User: The target is molybdopterin-guanine dinucleotide biosynthesis protein B from Oceanobacillus, possibly just one domain of it.

Target sequence: MQIIQIVGYKNSGKTTLATKVIETLSKQGKNVASLKHHGHGGVPTGLENTDSMKHKQSGAVVAGVEGDGVLQLVKQTWTIKEMIACYKWMNIETIVMEGFKNEPFPKVVLINRKEELNLLKEVENIQAVILPFEWRDLHLPYPTFCHSEYNVFCAWLMDHLELGFHI

Starting antibody Fv, numbered sequentially along each chain: VH: QVQLVQSGAEVRKPGASVKVSCKASGDTSSGASISWVRQAPGQGLEWMGSITPLFDLTAYAQKFQGRVTITADESTSTAYMELSSLRSEDTAIYYCARATRRVNGLDSWGKGTLVTVSS VL: DIQMTQSPSTLSASIGDRVTITCRASEGIYNYLAWYQQKPGKAPKLLIYKASNLQSGAPSRFSGSGSGTDFTLTISSLQPDDFATYYCQQLYRAPYTFGGGTKLEIK

Here is the predicted structure of the unmutated complex.
């Protein structure tokens, strides 16, 4: 299984890149999943006042709702290990993980502004960095791409998926 | 054109530390990295680590992790490499060399600093 | 870490010969490979960067080719000044490892 973490500050283009990576993997026939960290704290939106949430509040360890083959599950206190195990059970080949910057998985780091460069010192397992064009001459110890080079980056990613992003 | 001027030869005993300097002059560009490369007598080139001074960003070869410290002073355009817990096998010529992303090769080299470790 | 395997370790050749030196990476490094020449008692000198670009001031008889994992340095017609040791280096990602070197000797 491969995990690709996409990390950066708010409005750094994480979701745009994650979407492009998912499309590329899907076009290659990969079983791809996504996982996003909700960075504002609290539960993700859209779960309030559901019948399954009432079951959970009444003591259900897991609450689920199914409609037309679509399943939603709510479990309190998921660990990252449990989430990965769940995806493995679903035969997922690659997880595109948006955020979770403190996790040790292979990362692509997006940088838009000078103050954001501190991320390169804060996170581990950096596989590539995406920079603004104005810093195209900056020599970093990682493979480096400009924001305008998404097609080049995705080609690079497909070539390195097995070696650089396997967990 | 960039010139890299290194500090002079050093003699040390085992267990000591050594600090070699590398001053850049001439047409220095922002964003370049400085690498440290050593060569033991009769041996090949061995990359030790690098710094990108603009952001104080370092990388080290695993072999030297914990013994080597690379720093830079942008006000003097000088990079430093300090190697601690010296052993006789650390006897080598230590080069500094410069890279930019556009060239992506070590296009300027210092003349080397001989470090001799003997008891 | 990316291992760089350079061959041959020693090569004997005559003036005028076409000489080929090879370098193999343990994983794909695209074109982020450099070639250096080193003469005894001197610092290395960049000859080729990004696999195939001749460095300013390097003689035109030197050329580089390859991408991915397999790279070649070629000297089209060997000259007396070319007897030296040659190194490849990957600069794709740190640690920026060197090949073991090729000593080119007069036959």
């Amino acid at each position: 299984m491969q995990i690709i973490q996409i990390v950066g500050y708010k409005n750094s283009g994480k979701t745009t890149l994650a979407t492009k990576v998912i499309e590329t993997l899907s076009k290659q026939g990969k079983n791809v999943a996504s996982l996003k960290h909700h960075g504002h704290g609290g539960v993700p939106t859209g779960l309030e006042n559901t019948d399954s949430m009432k079951h959970k509040q009444s003591g259900a360890v897991v609450a689920g709702v199914e409609g037309d083959g679509v399943l939603q599950l709510v479990k309190q206190t998921w660990t990252i290990k449990e989430m990965i195990a769940c995806y493995k059970w679903m035969n997922i080949e690659t997880i595109v993980m948006e955020g979770f910057k403190n996790e040790p998985f292979p990362k692509v780091v997006l940088i838009n502004r000078k103050e954001e460069l501190n991320l390169l010192k804060e996170v581990e397992n950096i596989q590539a960095v995406i920079l603004p064009f104005e810093w195209r001459d900056l020599h970093l110890p990682y493979p480096t791409f400009c924001h305008s080079e998404y097609n080049v980056f995705c080609a690079w990613l497909m070539d390195h998926l097995e070696l650089g992003f396997h967990i | 054109q960039v010139q890299l001027v290194q500090s002079g030869a050093e003699v040390r005993k085992p267990g000591a530390s050594v600090k070699v300097s590398c001053k850049a002059s001439g047409d220095t560009s922002s964003g370049a990295s400085i690498s440290w490369v050593r060569q033991a007598p009769g041996q090949g080139l061995e990359w030790m680590g690098s710094i990108t001074p603009l952001f104080d960003l370092t990388a080290y070869a695993q072999k030297f992790q914990g013994r080597v410290t690379i720093t830079a002073d942008e006000s003097t355009s000088t990079a430093y490499m300090e190697l601690s817990s010296l052993r006789s096998e650390d006897t080598a010529i230590y080069y500094c060399a410069r890279a930019t992303r556009r060239v992506n090769g070590l296009d300027s080299w210092g003349k080397g600093t001989l470090v001799t470790v003997s008891s | 870490d990316i291992q760089m395997t350079q061959s041959p370790s020693t090569l004997s050749a005559s003036i005028g010969d076409r000489v080929t030196i090879t370098c193999r990476a343990s994983e794909g490094i695209y074109n982020y490979l450099a070639w250096y020449q080193q003469k005894p008692g001197k610092a290395p000198k960049l000859l080729i960067y990004k696999a195939s670009n001749l460095q300013s001031g390097a003689p035109s008889r030197f050329s580089g080719s390859g991408s991915g994992t397999d790279f070649t340095l070629t000297i089209s017609s060997l000259q007396p000044d070319d007897f030296a040791t040659y190194y490849c280096q990957q600069l794709y990602r740190a640690p920026y490892t060197f090949g073991g070197g090729t000593k080119l000797e007069i036959k």

All structures and binding outcomes here are computed predictions, not measurements.

What happens with glycine in place of VH Ala99, in CDR-H3?

Expert: Predicted affinity falls. Both residues only graze target His139, but VH Asn104 loses its hydrogen bond to that histidine. The more flexible glycine may unsettle the loop. The starting design remains the baseline.

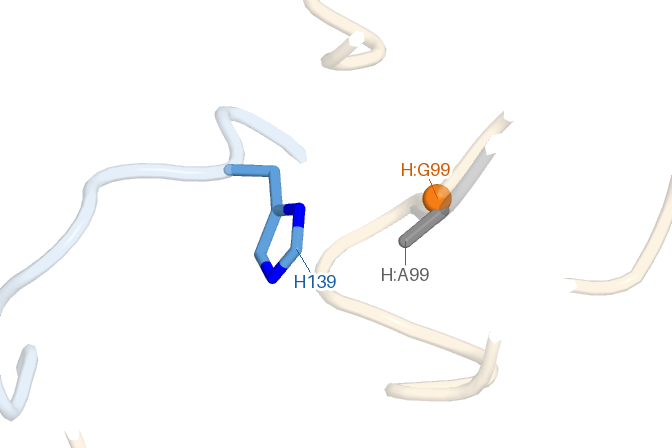
Glycine in place of VH Ala99 beside target His139, with the old side chain gray, the new residue orange and the target blue. These views use one predicted model apiece and draw its polar contacts as dashes; the text goes by what most predictions agree on, which may be fewer bonds.

User: And glycine in place of VH Thr52, in CDR-H2?

Expert: The prediction is about level, so the baseline stays. Threonine hydrogen-bonds to the backbone of target His139, while glycine hardly reaches it. That bond appears dispensable.

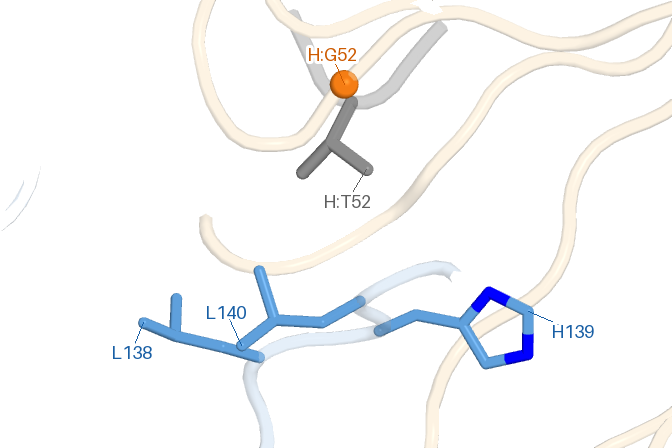
Glycine in place of VH Thr52, near target Leu138, His139 and Leu140.

User: What about phenylalanine in place of VH Arg101, in CDR-H3, with leucine in place of VL Tyr96, in CDR-L3?

Expert: The pair comes out far behind in the prediction and is dropped. Arg101 lies along target residues 136 to 139 and hydrogen-bonds to the backbones of Arg136 and Thr144. Tyr96 touches target His139 and bonds to the Leu140 backbone. Neither new side chain can form such bonds, but the variant has no reliable modelled placement, and the blame cannot be divided.

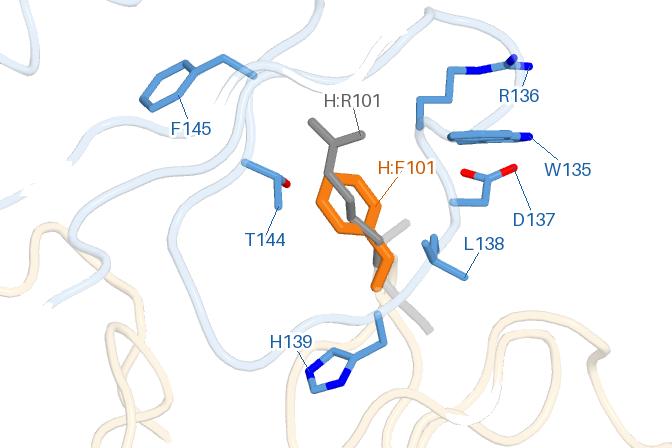
Phenylalanine in place of VH Arg101, with target Trp135 through His139, Thr144 and Phe145.

User: Suppose CDR-L3 takes phenylalanine in place of VL Tyr92 and isoleucine in place of VL Arg93?

Expert: This is expected to be a weaker binder, and the baseline holds. Phenylalanine still rests against target Pro143 and Trp156, but loses tyrosine's hydrogen bonds to Trp156 and His160. Isoleucine meets target Pro143 as arginine does. The missing hydroxyl is a plausible cause, though this round does not isolate it.

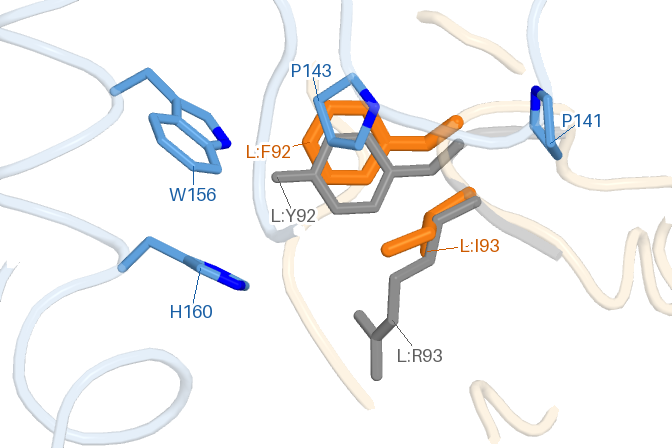
Phenylalanine and isoleucine in place of VL Tyr92 and Arg93, with target Pro141, Pro143, Trp156 and His160.

User: How does tyrosine in place of VH Phe55, in CDR-H2, fare?

Expert: It lowers predicted affinity and is not kept. The ring retains contact with target Leu117 and Leu138, and the backbone still bonds to Lys121, but contact with Lys114 goes. A hydroxyl may be unwelcome on this largely hydrophobic patch.

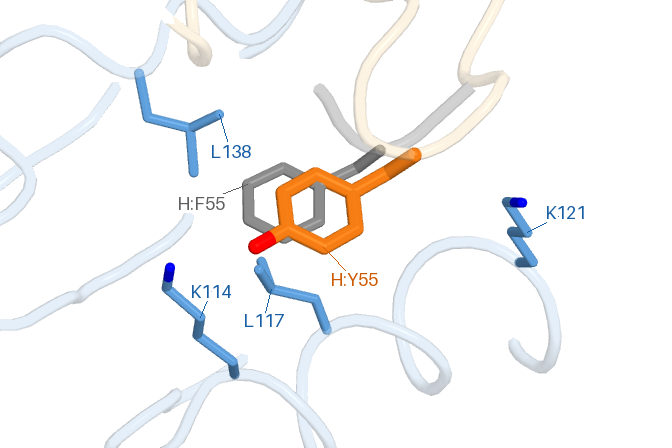
Tyrosine in place of VH Phe55, among target Lys114, Leu117, Lys121 and Leu138.

User: What of leucine in place of VH Asn104, in CDR-H3, with tryptophan in place of VL Tyr30, in CDR-L1?

Expert: Predicted affinity is essentially unchanged, as is the baseline. Leucine gives up the hydrogen bond to target His139. Tryptophan keeps tyrosine's contacts with target Trp156 and Asp159, leaves His160, and reaches Phe145, Val152 and Ala155. A loss and a gain may cancel, or neither may matter much.

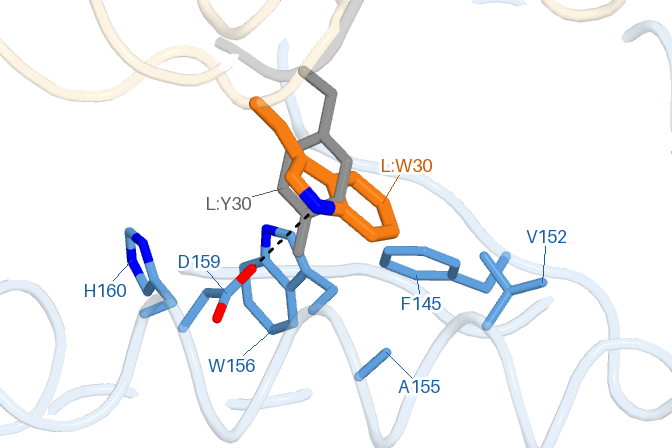
Tryptophan in place of VL Tyr30, with target Phe145, Val152, Ala155, Trp156, Asp159 and His160.

User: And asparagine in place of VH Ser33, in CDR-H1, with histidine in place of VL Tyr30?

Expert: A much weaker binder is expected, so both are discarded. Ser33 sits against target His139 and hydrogen-bonds to it, while Tyr30 meets target Trp156, Asp159 and His160. Asparagine might crowd His139, but the variant's placement is too uncertain to show new contacts or single out either substitution.

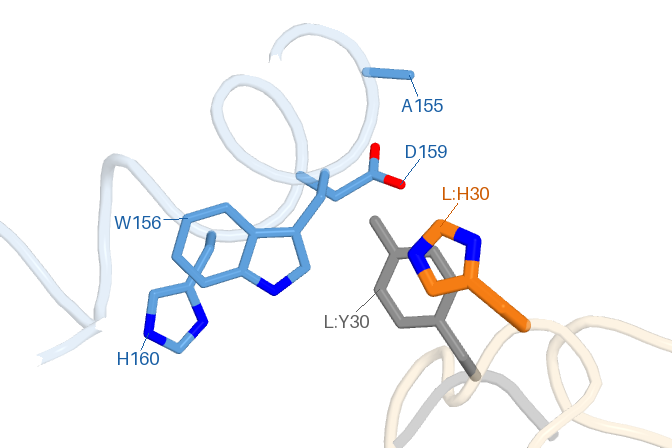
Histidine in place of VL Tyr30, near target Ala155, Trp156, Asp159 and His160.

User: What does serine in place of VH Asp56, in CDR-H2, do?

Expert: Predicted affinity rises, and this becomes the baseline. Both residues merely brush target Lys121, while VL Glu27 loses contact with target Leu163 and VL Tyr92 stops packing against Trp156. The contacts do not explain the gain.

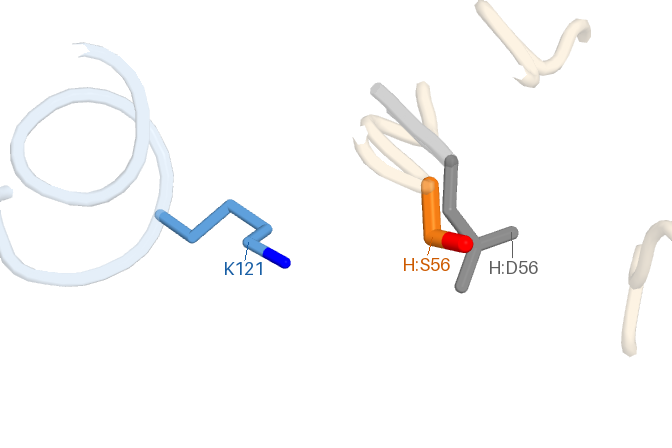
Serine in place of VH Asp56, beside target Lys121.

User: How about serine in place of VH Gly31, in CDR-H1, with tryptophan in place of VH Arg101?

Expert: Predicted affinity falls sharply, and the pair is set aside. Gly31 makes a backbone-to-backbone hydrogen bond with target His139, and the variant yields no dependable arrangement to compare. Both rounds that put an aromatic at Arg101 fare badly, suggesting that its long, hydrogen-bonding side chain matters, though each includes another substitution.

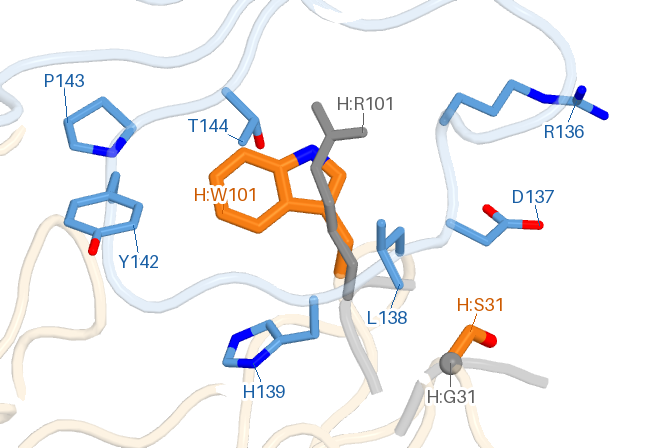
Tryptophan and serine in place of VH Arg101 and Gly31, with target Arg136 through His139 and Tyr142 through Thr144.

User: What if CDR-L1 takes asparagine in place of VL Gly28 and aspartate in place of VL Tyr30?

Expert: Together they come out ahead in the prediction and join Ser56 in the baseline. Asparagine rests against target His160, which glycine scarcely touches. Aspartate trades tyrosine's ring contacts and bond to target Asp159 for a hydrogen bond to His160, and VL Glu27 regains target Leu163. Polar side chains gathered around His160 may help, but the credit belongs to the pair.

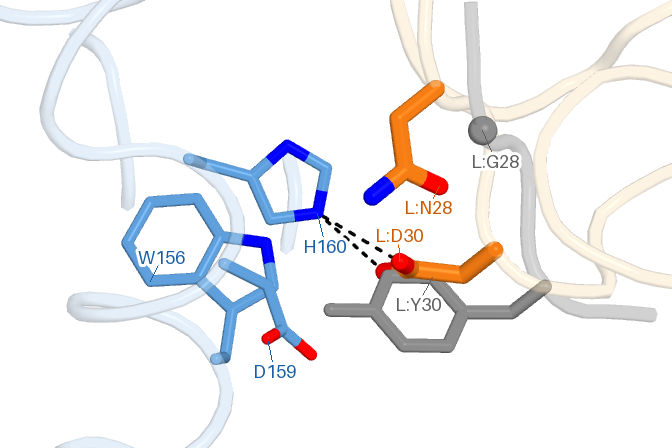
Asparagine and aspartate in place of VL Gly28 and Tyr30, with target Trp156, Asp159 and His160.

User: And alanine in place of VH Gly31?

Expert: The prediction hardly moves, so glycine stays. Alanine preserves the backbone bond to target His139 and adds contact with Leu138. There seems to be room for a methyl group, but little reward for it.

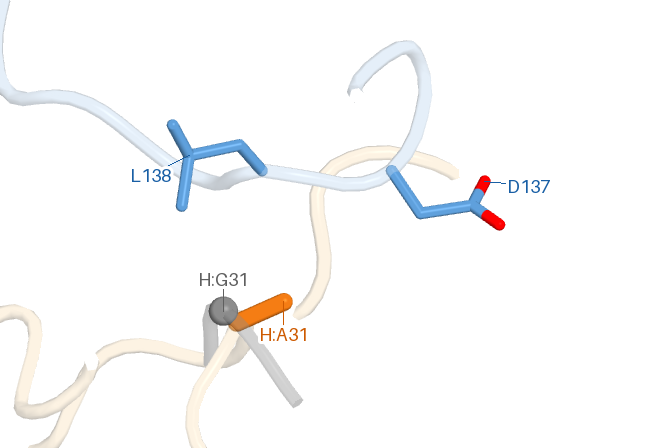
Alanine in place of VH Gly31, near target Asp137 and Leu138.

User: What happens with aspartate in place of VL Asn28?

Expert: It comes out behind in the prediction, and asparagine is retained. Both lie against target His160, so the contacts give no reason. The added negative charge may be repelled by nearby target Asp159, or by VL Glu27 and Asp30.

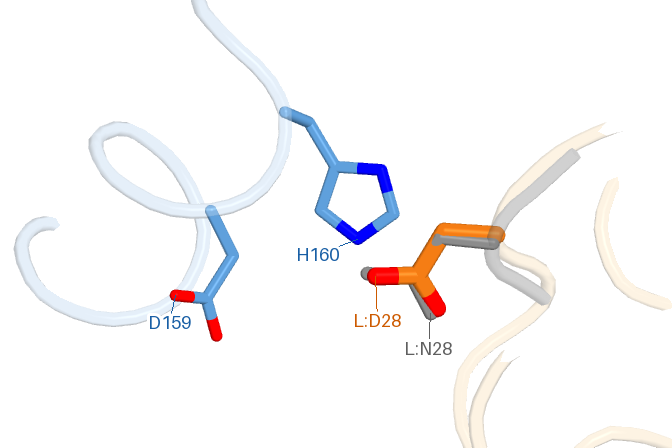
Aspartate in place of VL Asn28, with target Asp159 and His160.

User: How does phenylalanine in place of VL Tyr96 fare?

Expert: It is expected to be a stronger binder and becomes the baseline. The hydrogen bond to the target's Leu140 backbone disappears, but the ring keeps His139 and gains Pro141. Nonpolar packing seems worth more here than the hydroxyl. Losing that bond is therefore unlikely to explain the earlier setback involving leucine at this position.

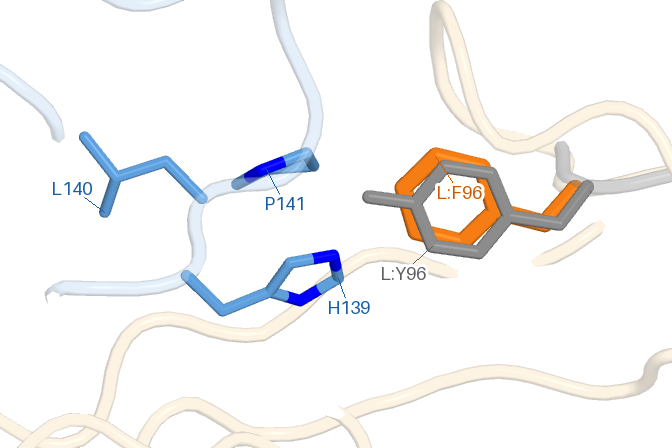
Phenylalanine in place of VL Tyr96, against target His139, Leu140 and Pro141.

User: What about glutamate in place of VL Tyr92?

Expert: Predicted affinity falls, so tyrosine stays. Glutamate still touches target Pro143 and hydrogen-bonds to Trp156 and His160, but no longer packs against His160. Hydrogen bonding apparently cannot make up for the missing ring.

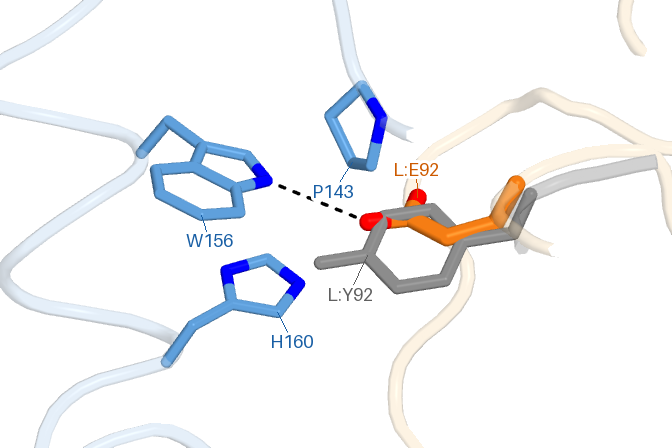
Glutamate in place of VL Tyr92, with target Pro143, Trp156 and His160.

User: And tryptophan in place of VL Tyr92?

Expert: That lands far behind in the prediction and is not adopted. The larger ring contacts target Pro143, Trp156 and His160 but forms neither of tyrosine's hydrogen bonds, and VL Asp30 loses its hold on His160. Taken with phenylalanine and glutamate, this suggests the site needs both a modest ring and a hydrogen-bonding tip.

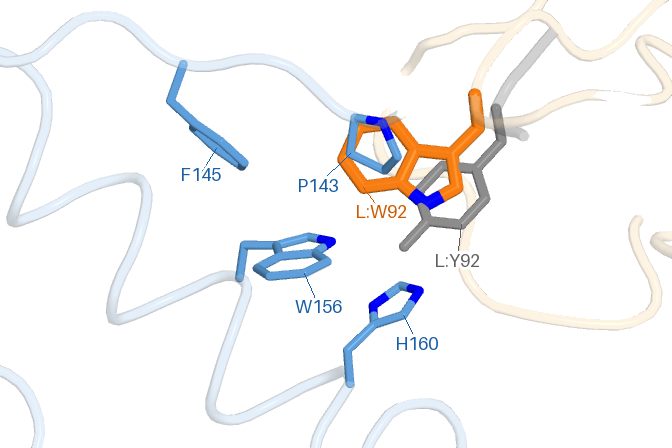
Tryptophan in place of VL Tyr92, with target Pro143, Phe145, Trp156 and His160.

User: Which design is best overall?

Expert: The one carrying VH Ser56 with VL Asn28, Asp30 and Phe96. It is expected to be a much stronger binder than the starting design, and its interface is modelled with confidence.

Its sequence: VH: QVQLVQSGAEVRKPGASVKVSCKASGDTSSGASISWVRQAPGQGLEWMGSITPLFSLTAYAQKFQGRVTITADESTSTAYMELSSLRSEDTAIYYCARATRRVNGLDSWGKGTLVTVSS VL: DIQMTQSPSTLSASIGDRVTITCRASENIDNYLAWYQQKPGKAPKLLIYKASNLQSGAPSRFSGSGSGTDFTLTISSLQPDDFATYYCQQLYRAPFTFGGGTKLEIK

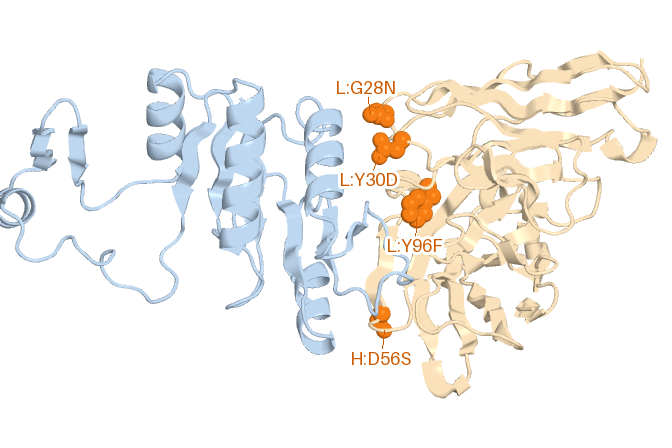
The whole final complex, with the target pale blue, the binder pale orange and side chains that differ from the start as orange spheres.

User: What does this target want from a binder?

Expert: The predictions favor a close fit around the target's His139 loop. VH Gly31 and VL Ala94 bond to its backbone, VH Ser33 and Asn104 bond to His139, and nonpolar VL Phe96 covers His139 and Pro141. VH Arg101 reaches the backbones of target Arg136 and Thr144, while VH Arg102 forms a salt bridge with Asp137.

To one side, the target's leucine-rich patch around Leu117 prefers phenylalanine at VH 55, with serine favored over aspartate next door at 56. To the other, target Trp156 and His160 suit tyrosine at VL 92, supported by neutral Asn28 paired with Asp30.

The predictions argue against glycine at VH 99, a ring hydroxyl at VH 55 or VL 96, a negative charge at VL 28, and giving up the ring or hydroxyl of VL Tyr92. Aromatics at VH 101 and asparagine at VH 33 also look risky, though that evidence comes only from paired substitutions.